Interviewer: The target is the bacterial chemotaxis protein CheW: MRAQEEYFGVHADEKLQEEASEVQLVSFLLGEEEFGADILMVQEIIRMQPITRVPNAPHFVEGVINLRGKVIPIVDLRKRLHIDGITDKKKMRVIVVEVDTKMTGFIVDAVSQVLRIPKSTIEPPPSIVIAGIDSEYITGVSKLGEKLLILLDFSKILTTREKKALHEVET

The starting nanobody, numbered sequentially like the target, is: QLQLVESGGGLVQAGGSLRLSCTASGSANAMGWFRQGPGKEREFVAVIFWDSGDTYYVDSVKGRFTISRDNAKNTLYLQMNSLKSEDTAVYYCAAGVFFREKGYEYWGKGTRVTVSS

Co-folded model of the target and the binder:
């Protein structure tokens, strides 16, 4: 029953809730781990740009960029999630999403593809996956070939306090 | 308001090719193709991001479909090769514009593709 619920905040017509048998995820890398997030949350995927540092920002906030006239805070997702990674800088990307009506960019090691995943194959994250990591933003796991795809909700990565700090950076 | 008009759909034999077009009335930060097969949910097919030029595909069409854009004509294309019966669907052009609540707020009316065996 709960495996049929939408876990990435995708808004479906209530009349069609049971028809949401699949979810489409953009897949991306952080270190050696493959993550997936709802493609419909993604506003832009951009190449790495020079980042302007902001004094007194949280340690996982790399700074801001100017994207088409708008100041967008940039979060280093590896730092936020405590993941070491291989850095091929040519493959690095910034995934721009809307979080609480504000645009936020998340640095990832690479963006791979969009996957169509049956909701019935999504399982709760195993205890070992969530050990030492705030589990609120990890919404499930699914198989991706021989390894796991870790499902992530960008809207939950930042705490309420951290979101307030990002709003102050915009001023 | 952004207007999107698709064209290029039709009837094609399995193994054949089609090229879909979508003409946009203005700029978008992302444009893509979705499709809805008979009795199925609408699904993502491909996207191109304007700034980077990066393209991403659903795994079932990777290697067979190519998304591209002609900036001078403000037109998005989907070249579909090695078509299979499961590619039968109404194909929709979709676009995202910065600072909207949803990633793909603007949609065309669709163009039908039928792949016969």
């Amino acid at each position: 029953m709960r495996a049929q619920e939408e876990y990435f905040g995708v808004h479906a017509d209530e009349k069609l809730q049971e028809e949401a048998s699949e979810v489409q995820l953009v897949s991306f890398l952080l270190g050696e781990e493959e993550f997936g997030a709802d493609i419909l949350m993604v506003q832009e995927i951009i190449r790495m740009q020079p980042i302007t540092r902001v004094p007194n920002a949280p340690h996982f906030v790399e700074g801001v960029i100017n994207l088409r006239g708008k100041v967008i805070p940039i979060v280093d997702l590896r730092k936020r999630l405590h993941i070491d990674g291989i850095t091929d800088k040519k493959k690095m990307r910034v995934i721009v999403v809307e979080v609480d009506t504000k645009m936020t960019g998340f640095i990832v090691d690479a963006v791979s593809q969009v996957l169509r995943i049956p909701k019935s194959t999504i399982e709760p994250p195993p205890s070992i996956v969530i050990a030492g990591i705030d589990s609120e933003y990890i919404t499930g796991v699914s198989k991706l070939g021989e390894k796991l795809l870790i499902l992530l909700d960008f809207s939950k990565i930042l705490t309420t306090r951290e979101k307030k700090a990002l709003h102050e950076v915009e001023t | 308001q952004l207007q999107l008009v698709e064209s290029g759909g039709g009837l094609v034999q399995a193994g054949g090719s089609l090229r879909l077009s979508c003409t946009a009335s203005g700029s978008a930060n992302a444009m893509g193709w979705f499709r809805q097969g008979p009795g199925k949910e609408r699904e993502f097919v491909a996207v191109i991001f304007w700034d980077s030029g990066d393209t991403y595909y659903v795994d079932s069409v990777k290697g067979r479909f190519t998304i591209s854009r002609d900036n001078a004509k403000n037109t998005l294309y989907l070249q579909m090769n090695s078509l299979k019966s499961e590619d039968t669907a109404v194909y929709y052009c979709a676009a995202g514009v910065f600072f909207r609540e949803k990633g793909y707020e603007y949609w065309g009316k669709g163009t039908r593709v039928t792949v016969s065996s």

Designer: All structures and outcomes here are computed predictions, with no experiment behind them.

Interviewer: How does Ser52Lys, in the binder's CDR2 loop, alter the way it recognises CheW?

Designer: Predicted recognition worsens sharply. Ser52 hydrogen-bonds to the backbone of target Ile45, whereas the lysine mutant has no reliable placement on CheW. A long, positive side chain probably fits poorly so close to the target's backbone and its Arg47.

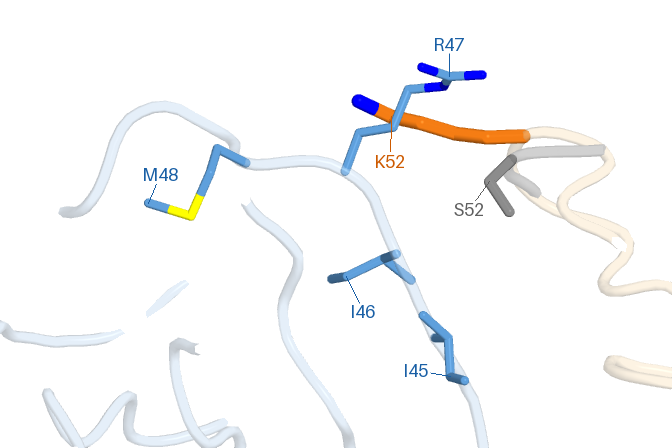
Ser52Lys laid onto the earlier pose, with the old side chain gray, the new one orange, and target Ile45, Ile46, Arg47 and Met48 blue. Throughout, dashed lines are the polar contacts of just the one model drawn; a bond that most other predictions lack is treated as absent in the text.

Interviewer: What does Ser52Asn + Phe99Gly do to affinity?

Designer: It has no discernible effect on predicted affinity. Asn52 gives up serine's hydrogen bond and rests against target Arg47. In CDR3, Phe99 lies against target Lys70, Ile72 and Met103, while glycine only grazes Gln43. Binder Asp51 gains contact with target Ile46, and binder Gly103 loses its backbone bond to target Leu40. Either the ring contributes little in this pose or the changes offset each other. The starting design remains the current lead.

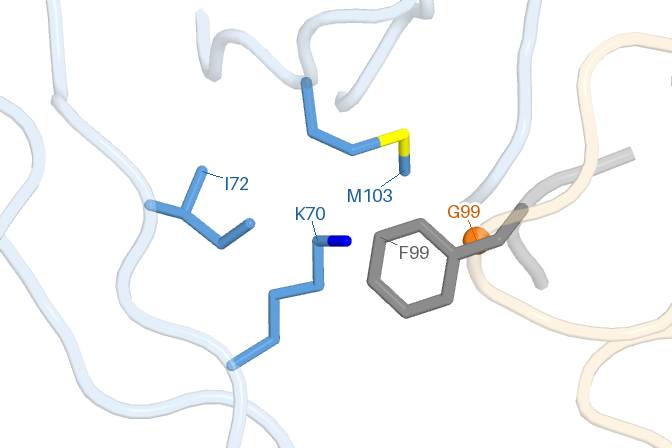
Phe99Gly beside target Lys70, Ile72 and Met103.

Interviewer: Is binding lower or higher after Tyr56Trp?

Designer: Much lower, the prediction says. Tyr56, at the edge of CDR2, lays its ring on target Ile45 and Val111, both hydrophobic strand residues. With tryptophan, no convincing complex emerges. I infer that the site suits a single ring and has trouble accommodating the broader indole.

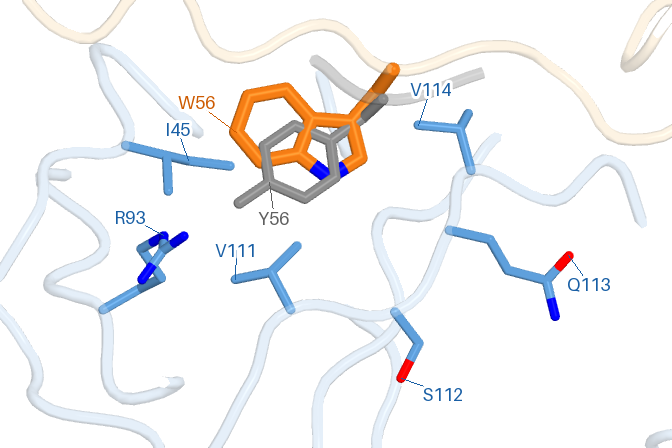
Tyr56Trp with target Ile45, Arg93 and the stretch from Val111 to Val114.

Interviewer: Could Lys102Arg, in CDR3, boost binding?

Designer: No, binding is expected to stay level. Lysine only brushes target Leu40 and Gln43, and arginine is just as peripheral beside Gln43 and Glu98. Binder Glu101 ends up near the similarly charged target Glu98, and binder Gly103 loses its backbone bond to Leu40. Exchanging positive side chains at the rim seems to matter little, and the swap is not kept.

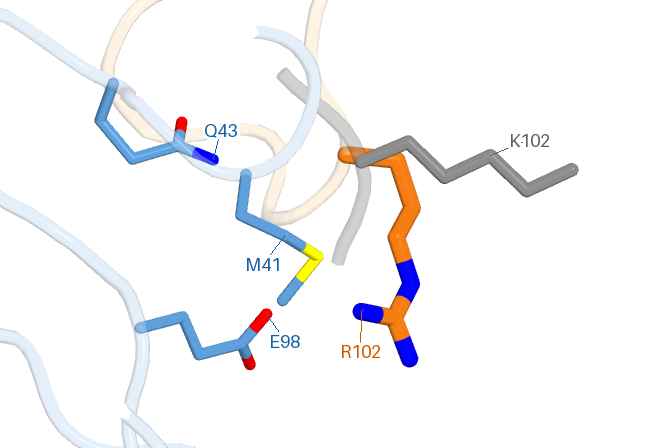
Lys102Arg near target Met41, Gln43 and Glu98.

Interviewer: How does recognition respond to Phe98Leu, in the same loop?

Designer: It is essentially unchanged in the prediction. Phe98 spans target Gln43, Glu44, Leu67 and Arg68, while leucine keeps only Glu44. The binder shifts, losing the hydrogen bonds from its Asn29 and Gly103 to the target backbone. Shedding those contacts at so little cost suggests that the ring earns little on this mostly polar patch. The current lead stays as it is.

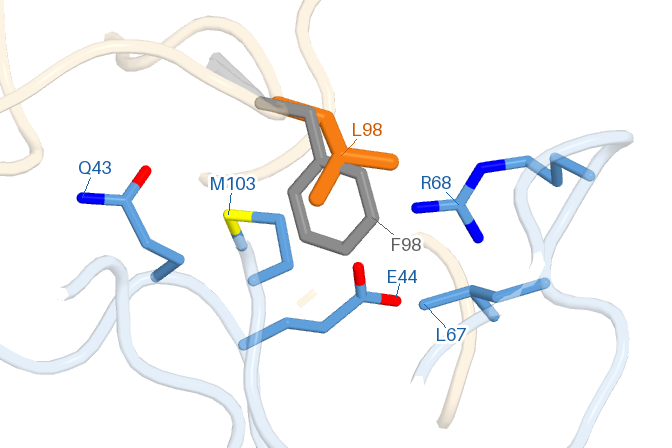
Phe98Leu with target Gln43, Glu44, Leu67, Arg68 and Met103.

Interviewer: Evaluate the effect of Asp51Asn + Gly103Leu on affinity.

Designer: Predicted affinity decreases steeply, and the mutant cannot be placed with confidence. Asp51 forms a salt bridge with target Arg68, though it also sits near the negative Glu44. Neutral asparagine would remove both the attraction and the repulsion. Gly103 bonds backbone to backbone with target Leu40, where adding a side chain might crowd the loop. Either swap could be responsible.

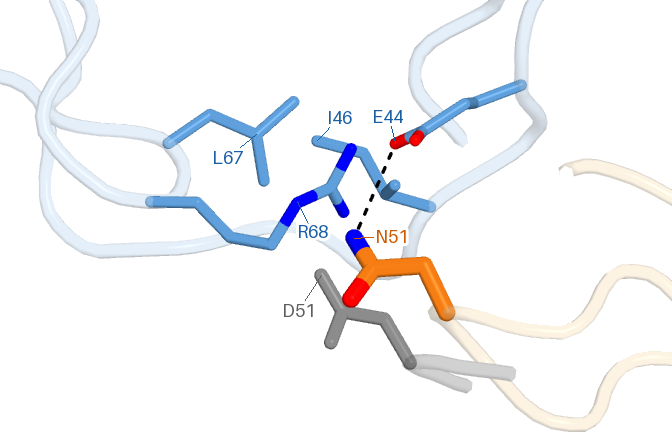
Asp51Asn among target Glu44, Ile46, Leu67 and Arg68.

Interviewer: Does Phe49Tyr + Asp54Glu leave binding lower or higher?

Designer: Far lower, as modelled, with no dependable bound arrangement. Both positions are in CDR2: Phe49 sits against target Val42, Glu44 and Ile45, and Asp54 forms salt bridges with target Arg47 and Arg93. The swaps look conservative, but an added hydroxyl needs room and a partner, and a longer acid may misplace its charge. This pair cannot separate those explanations.

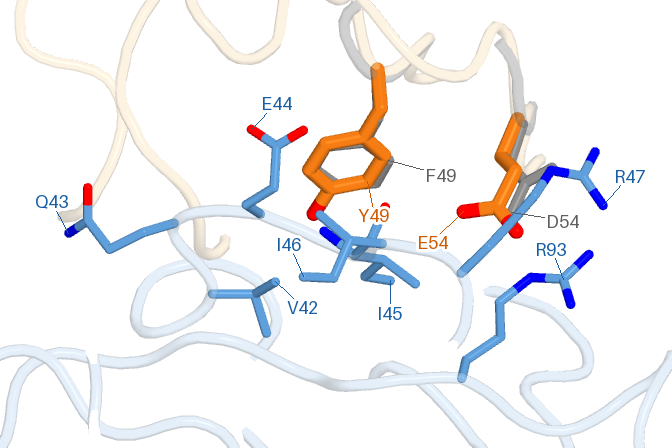
Phe49Tyr + Asp54Glu laid onto the earlier pose, with target Val42 through Arg47 and Arg93.

Interviewer: Could Phe98Gly strengthen binding?

Designer: Yes, predicted binding rises greatly, and this mutant becomes the current lead. The ring's packing disappears, leaving glycine just skimming target Gln43 and Glu44, and the binder repositions. Its Ser52 gains a backbone hydrogen bond to target Arg47, its Val58 meets Val114, and its Lys62 meets Gln113. Binder Asp51 also escapes the like charge of target Glu44. In exchange, binder Asn29 loses its bond to Gln43, and Phe49 its contact with Ile45. Since leucine brings no gain, I infer that it takes removal of the whole side chain, or glycine's flexibility, to allow this better seating.

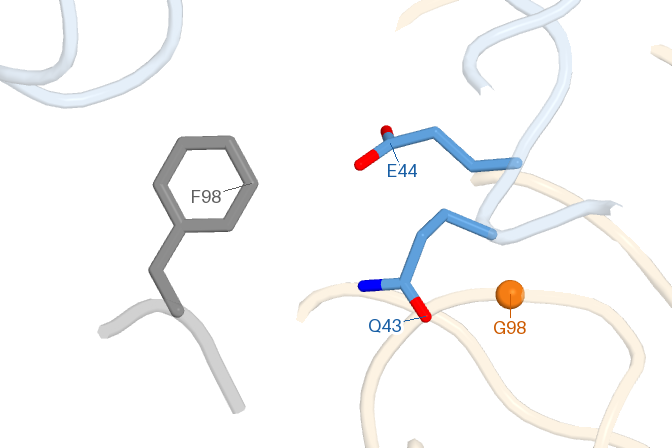
Phe98Gly beside target Gln43 and Glu44, with the old binder laid onto the new pose.

Interviewer: On that background, how does Tyr56Trp + Gly98Tyr alter recognition?

Designer: Computed recognition worsens severely, leaving no trustworthy pose. The pair replaces the tyrosine resting on target Ile45 and Val111 and returns a ring to the space beside Gln43 and Glu44. Tyr56Trp is already damaging alone in the starting design, so this says little about Tyr98 itself.

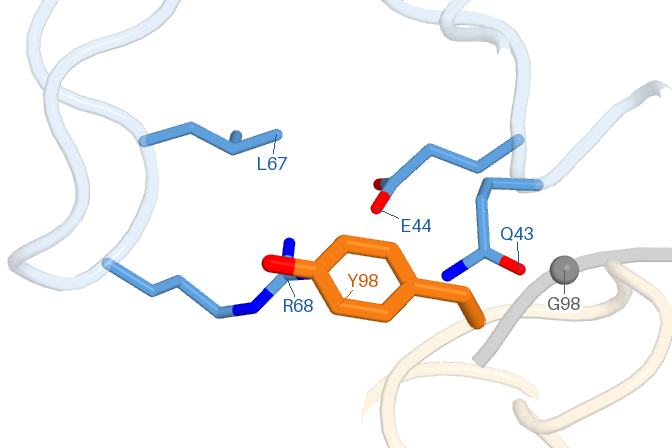
Gly98Tyr laid onto the earlier pose, with target Gln43, Glu44, Leu67 and Arg68.

Interviewer: What is the effect of Val97Lys, in CDR3, on affinity?

Designer: Predicted affinity increases, and the swap joins Gly98 in the current lead. Valine presses against target Glu44, while lysine makes only glancing contact with Gln43 and Glu44. A positive side chain may suit that acidic neighbour better than a hydrophobic one. However, no salt bridge appears, so the contacts do not really explain the gain.

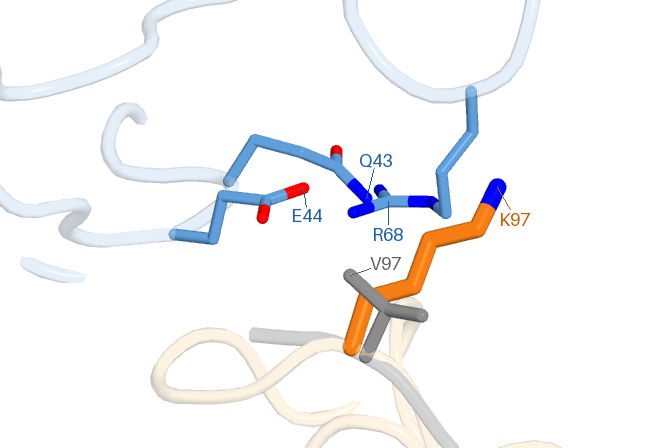
Val97Lys near target Gln43, Glu44 and Arg68.

Interviewer: Is binding lower or higher with Phe99Met + Arg100Ser?

Designer: Higher, by prediction, and both swaps are carried forward. With the binder repositioned, Phe99 occupies a hydrophobic patch of target Val26, Ile39, Val42, Ile45 and Val114. Methionine covers Ile39, Val42, Glu44 and Ile45. Arg100 leans on target Leu40 and Val42, hydrogen-bonds to the Leu40 backbone and to Gln43, and forms a salt bridge with Glu98. Serine keeps the packing on Leu40 and trades the rest for a backbone-to-backbone bond with Val42. A flexible hydrophobic residue beside a small one may let the loop lie more snugly, though neither swap can take the credit alone.

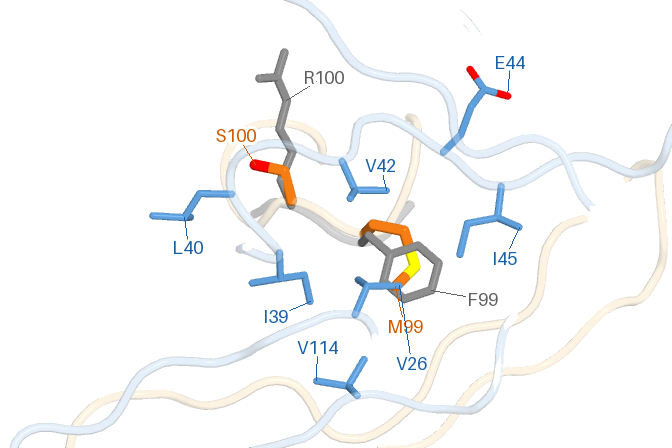
Phe99Met + Arg100Ser with target Val26, Ile39, Leu40, Val42, Glu44, Ile45 and Val114.

Interviewer: Could Ser100Thr boost binding?

Designer: No, it is expected to reduce binding. Threonine touches both Leu40 and Val42 of the target, but the backbone bond to Val42 is gone. Its extra methyl group may hold the main chains apart, which would mean that the hydrogen bond is worth more than the added packing.

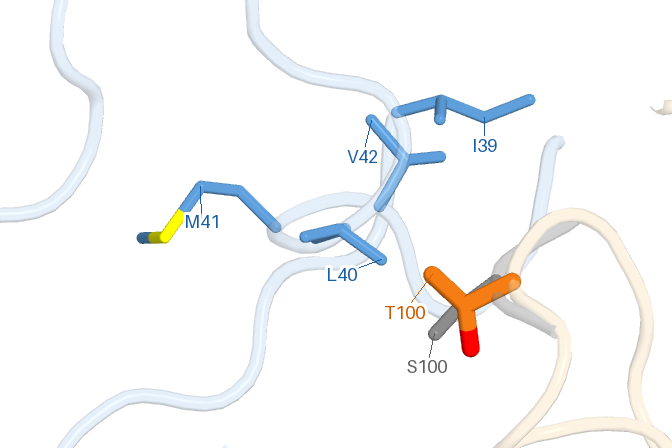
Ser100Thr against target Ile39, Leu40, Met41 and Val42.

Interviewer: How does Met99Trp change the way the binder recognises CheW?

Designer: Modelled recognition becomes much worse. Tryptophan retains methionine's partners and also reaches target Val26 and Val114. Elsewhere, though, binder Asn29 loses hydrogen bonds to target Glu44 and Arg68, and binder Phe49 comes off Glu44. The bulky ring seems to fill its own site at the expense of the neighbouring interface.

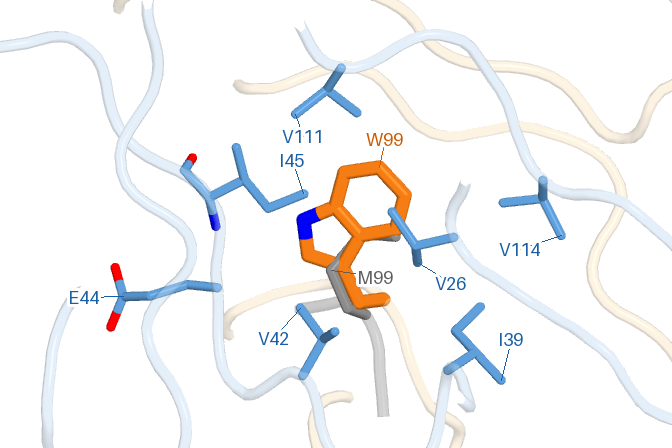
Met99Trp among target Val26, Ile39, Val42, Glu44, Ile45, Val111 and Val114.

Interviewer: Evaluate Phe49Pro + Ser52Asp for its effect on affinity.

Designer: Computed affinity falls a long way. Phe49 rests on target Glu44, and Ser52 both contacts and hydrogen-bonds to Arg47, but neither replacement holds a lasting contact. Binder Asn29 loses its bonds to Glu44 and Arg68, and Ser100 loses its bond to Val42 while picking up Ile39. Proline may distort the start of CDR2, but aspartate could share the blame.

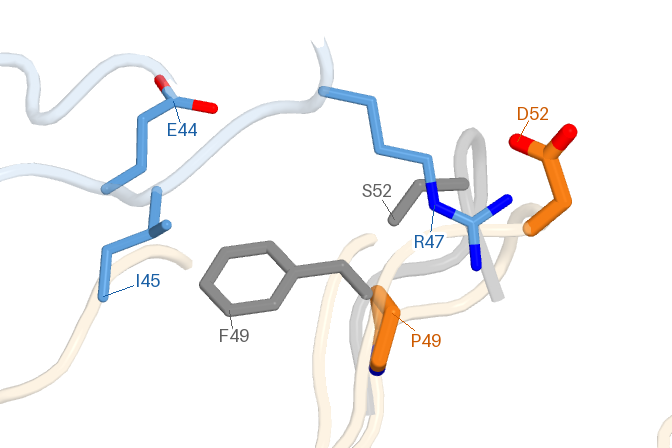
Phe49Pro + Ser52Asp with target Glu44, Ile45 and Arg47.

Interviewer: After Met99Ser, is binding lower or higher?

Designer: Predicted binding is far lower. Serine leaves methionine's site on target Ile39, Val42 and Ile45 and scarcely reaches Gln43 and Glu98. The binder moves, so its Val58 leaves Val114 and its Ser100 leaves Leu40. Features of the starting pose return: binder Phe34 on Leu40, Ser52 bonded to Ile45, and Glu43 near the like-charged target Glu22. A small polar residue apparently cannot anchor the newer pose.

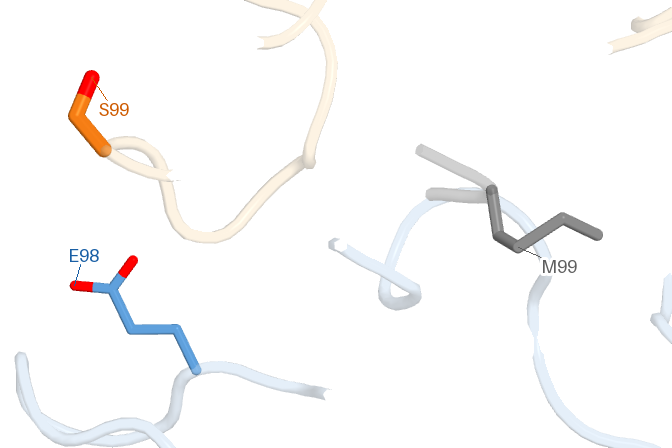
Met99Ser with target Glu98, the old binder laid onto the new pose.

Interviewer: Could Phe49Tyr + Asp54Thr improve binding?

Designer: No, a large drop is predicted, with no credible complex. Tyrosine alters the ring that rests on target Glu44, and threonine removes the charge that pairs with Arg47 and Arg93. Losing those salt bridges is a plausible cause. Still, both mutants containing Tyr49 also change Asp54, so the effects remain entangled.

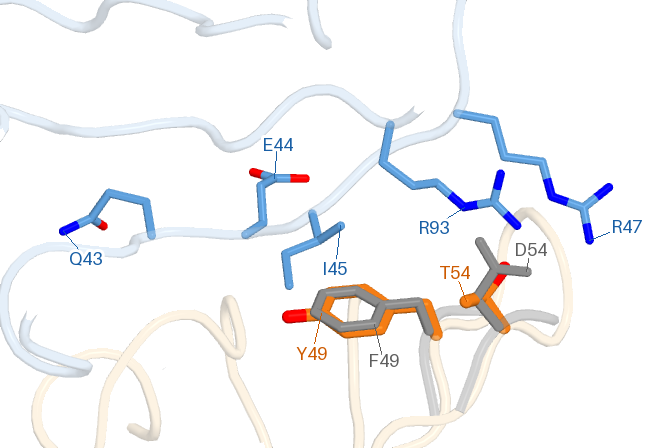
Phe49Tyr + Asp54Thr laid onto the earlier pose, with target Gln43, Glu44, Ile45, Arg47 and Arg93.

Interviewer: Which design ranks best overall?

Designer: The one carrying Val97Lys + Phe98Gly + Phe99Met + Arg100Ser. It has a confidently modelled interface and is predicted to bind far better than the start: QLQLVESGGGLVQAGGSLRLSCTASGSANAMGWFRQGPGKEREFVAVIFWDSGDTYYVDSVKGRFTISRDNAKNTLYLQMNSLKSEDTAVYYCAAGKGMSEKGYEYWGKGTRVTVSS

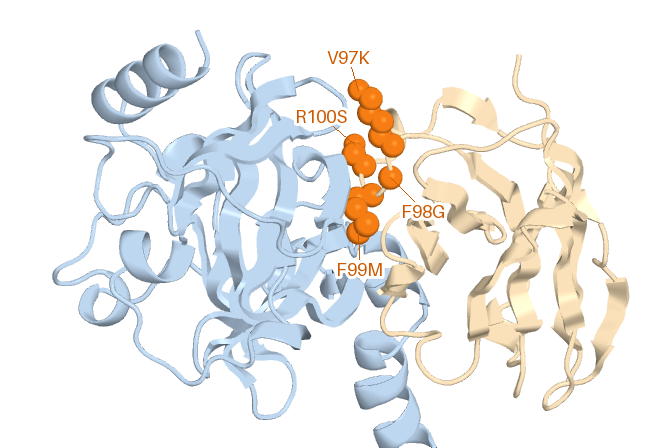
The whole final complex, with CheW pale blue, the binder pale orange, and side chains that differ from the start as orange spheres.

Interviewer: So what does CheW want from a binder?

Designer: In CDR3, the predictions favor lysine over valine at 97, glycine at 98, and a medium-sized hydrophobic residue such as methionine at 99, facing target Ile39, Val42 and Ile45. At 100 they favor serine, with its backbone bonded to target Val42.

Around CDR2, they favor keeping Phe49 on target Glu44, a small Ser52 by Arg47, the acidic Asp54 paired with Arg47 and Arg93, and Tyr56 on Ile45 and Val111. The evidence for 49 and 54 comes only from paired swaps. The modelled interface also rests on positions left unvaried: binder Phe44 on target Ile39 and Val114, the Tyr57 and Asp59 backbones bonded to Val114, Glu43 paired with Arg116, and Asn29 bonded to Glu44 and Arg68.

The predictions argue against lysine at 52, tryptophan at 56 or 99, serine at 99 and threonine at 100. On this surface, extra side-chain contact seems a poor trade when it costs the surrounding hydrogen bonds.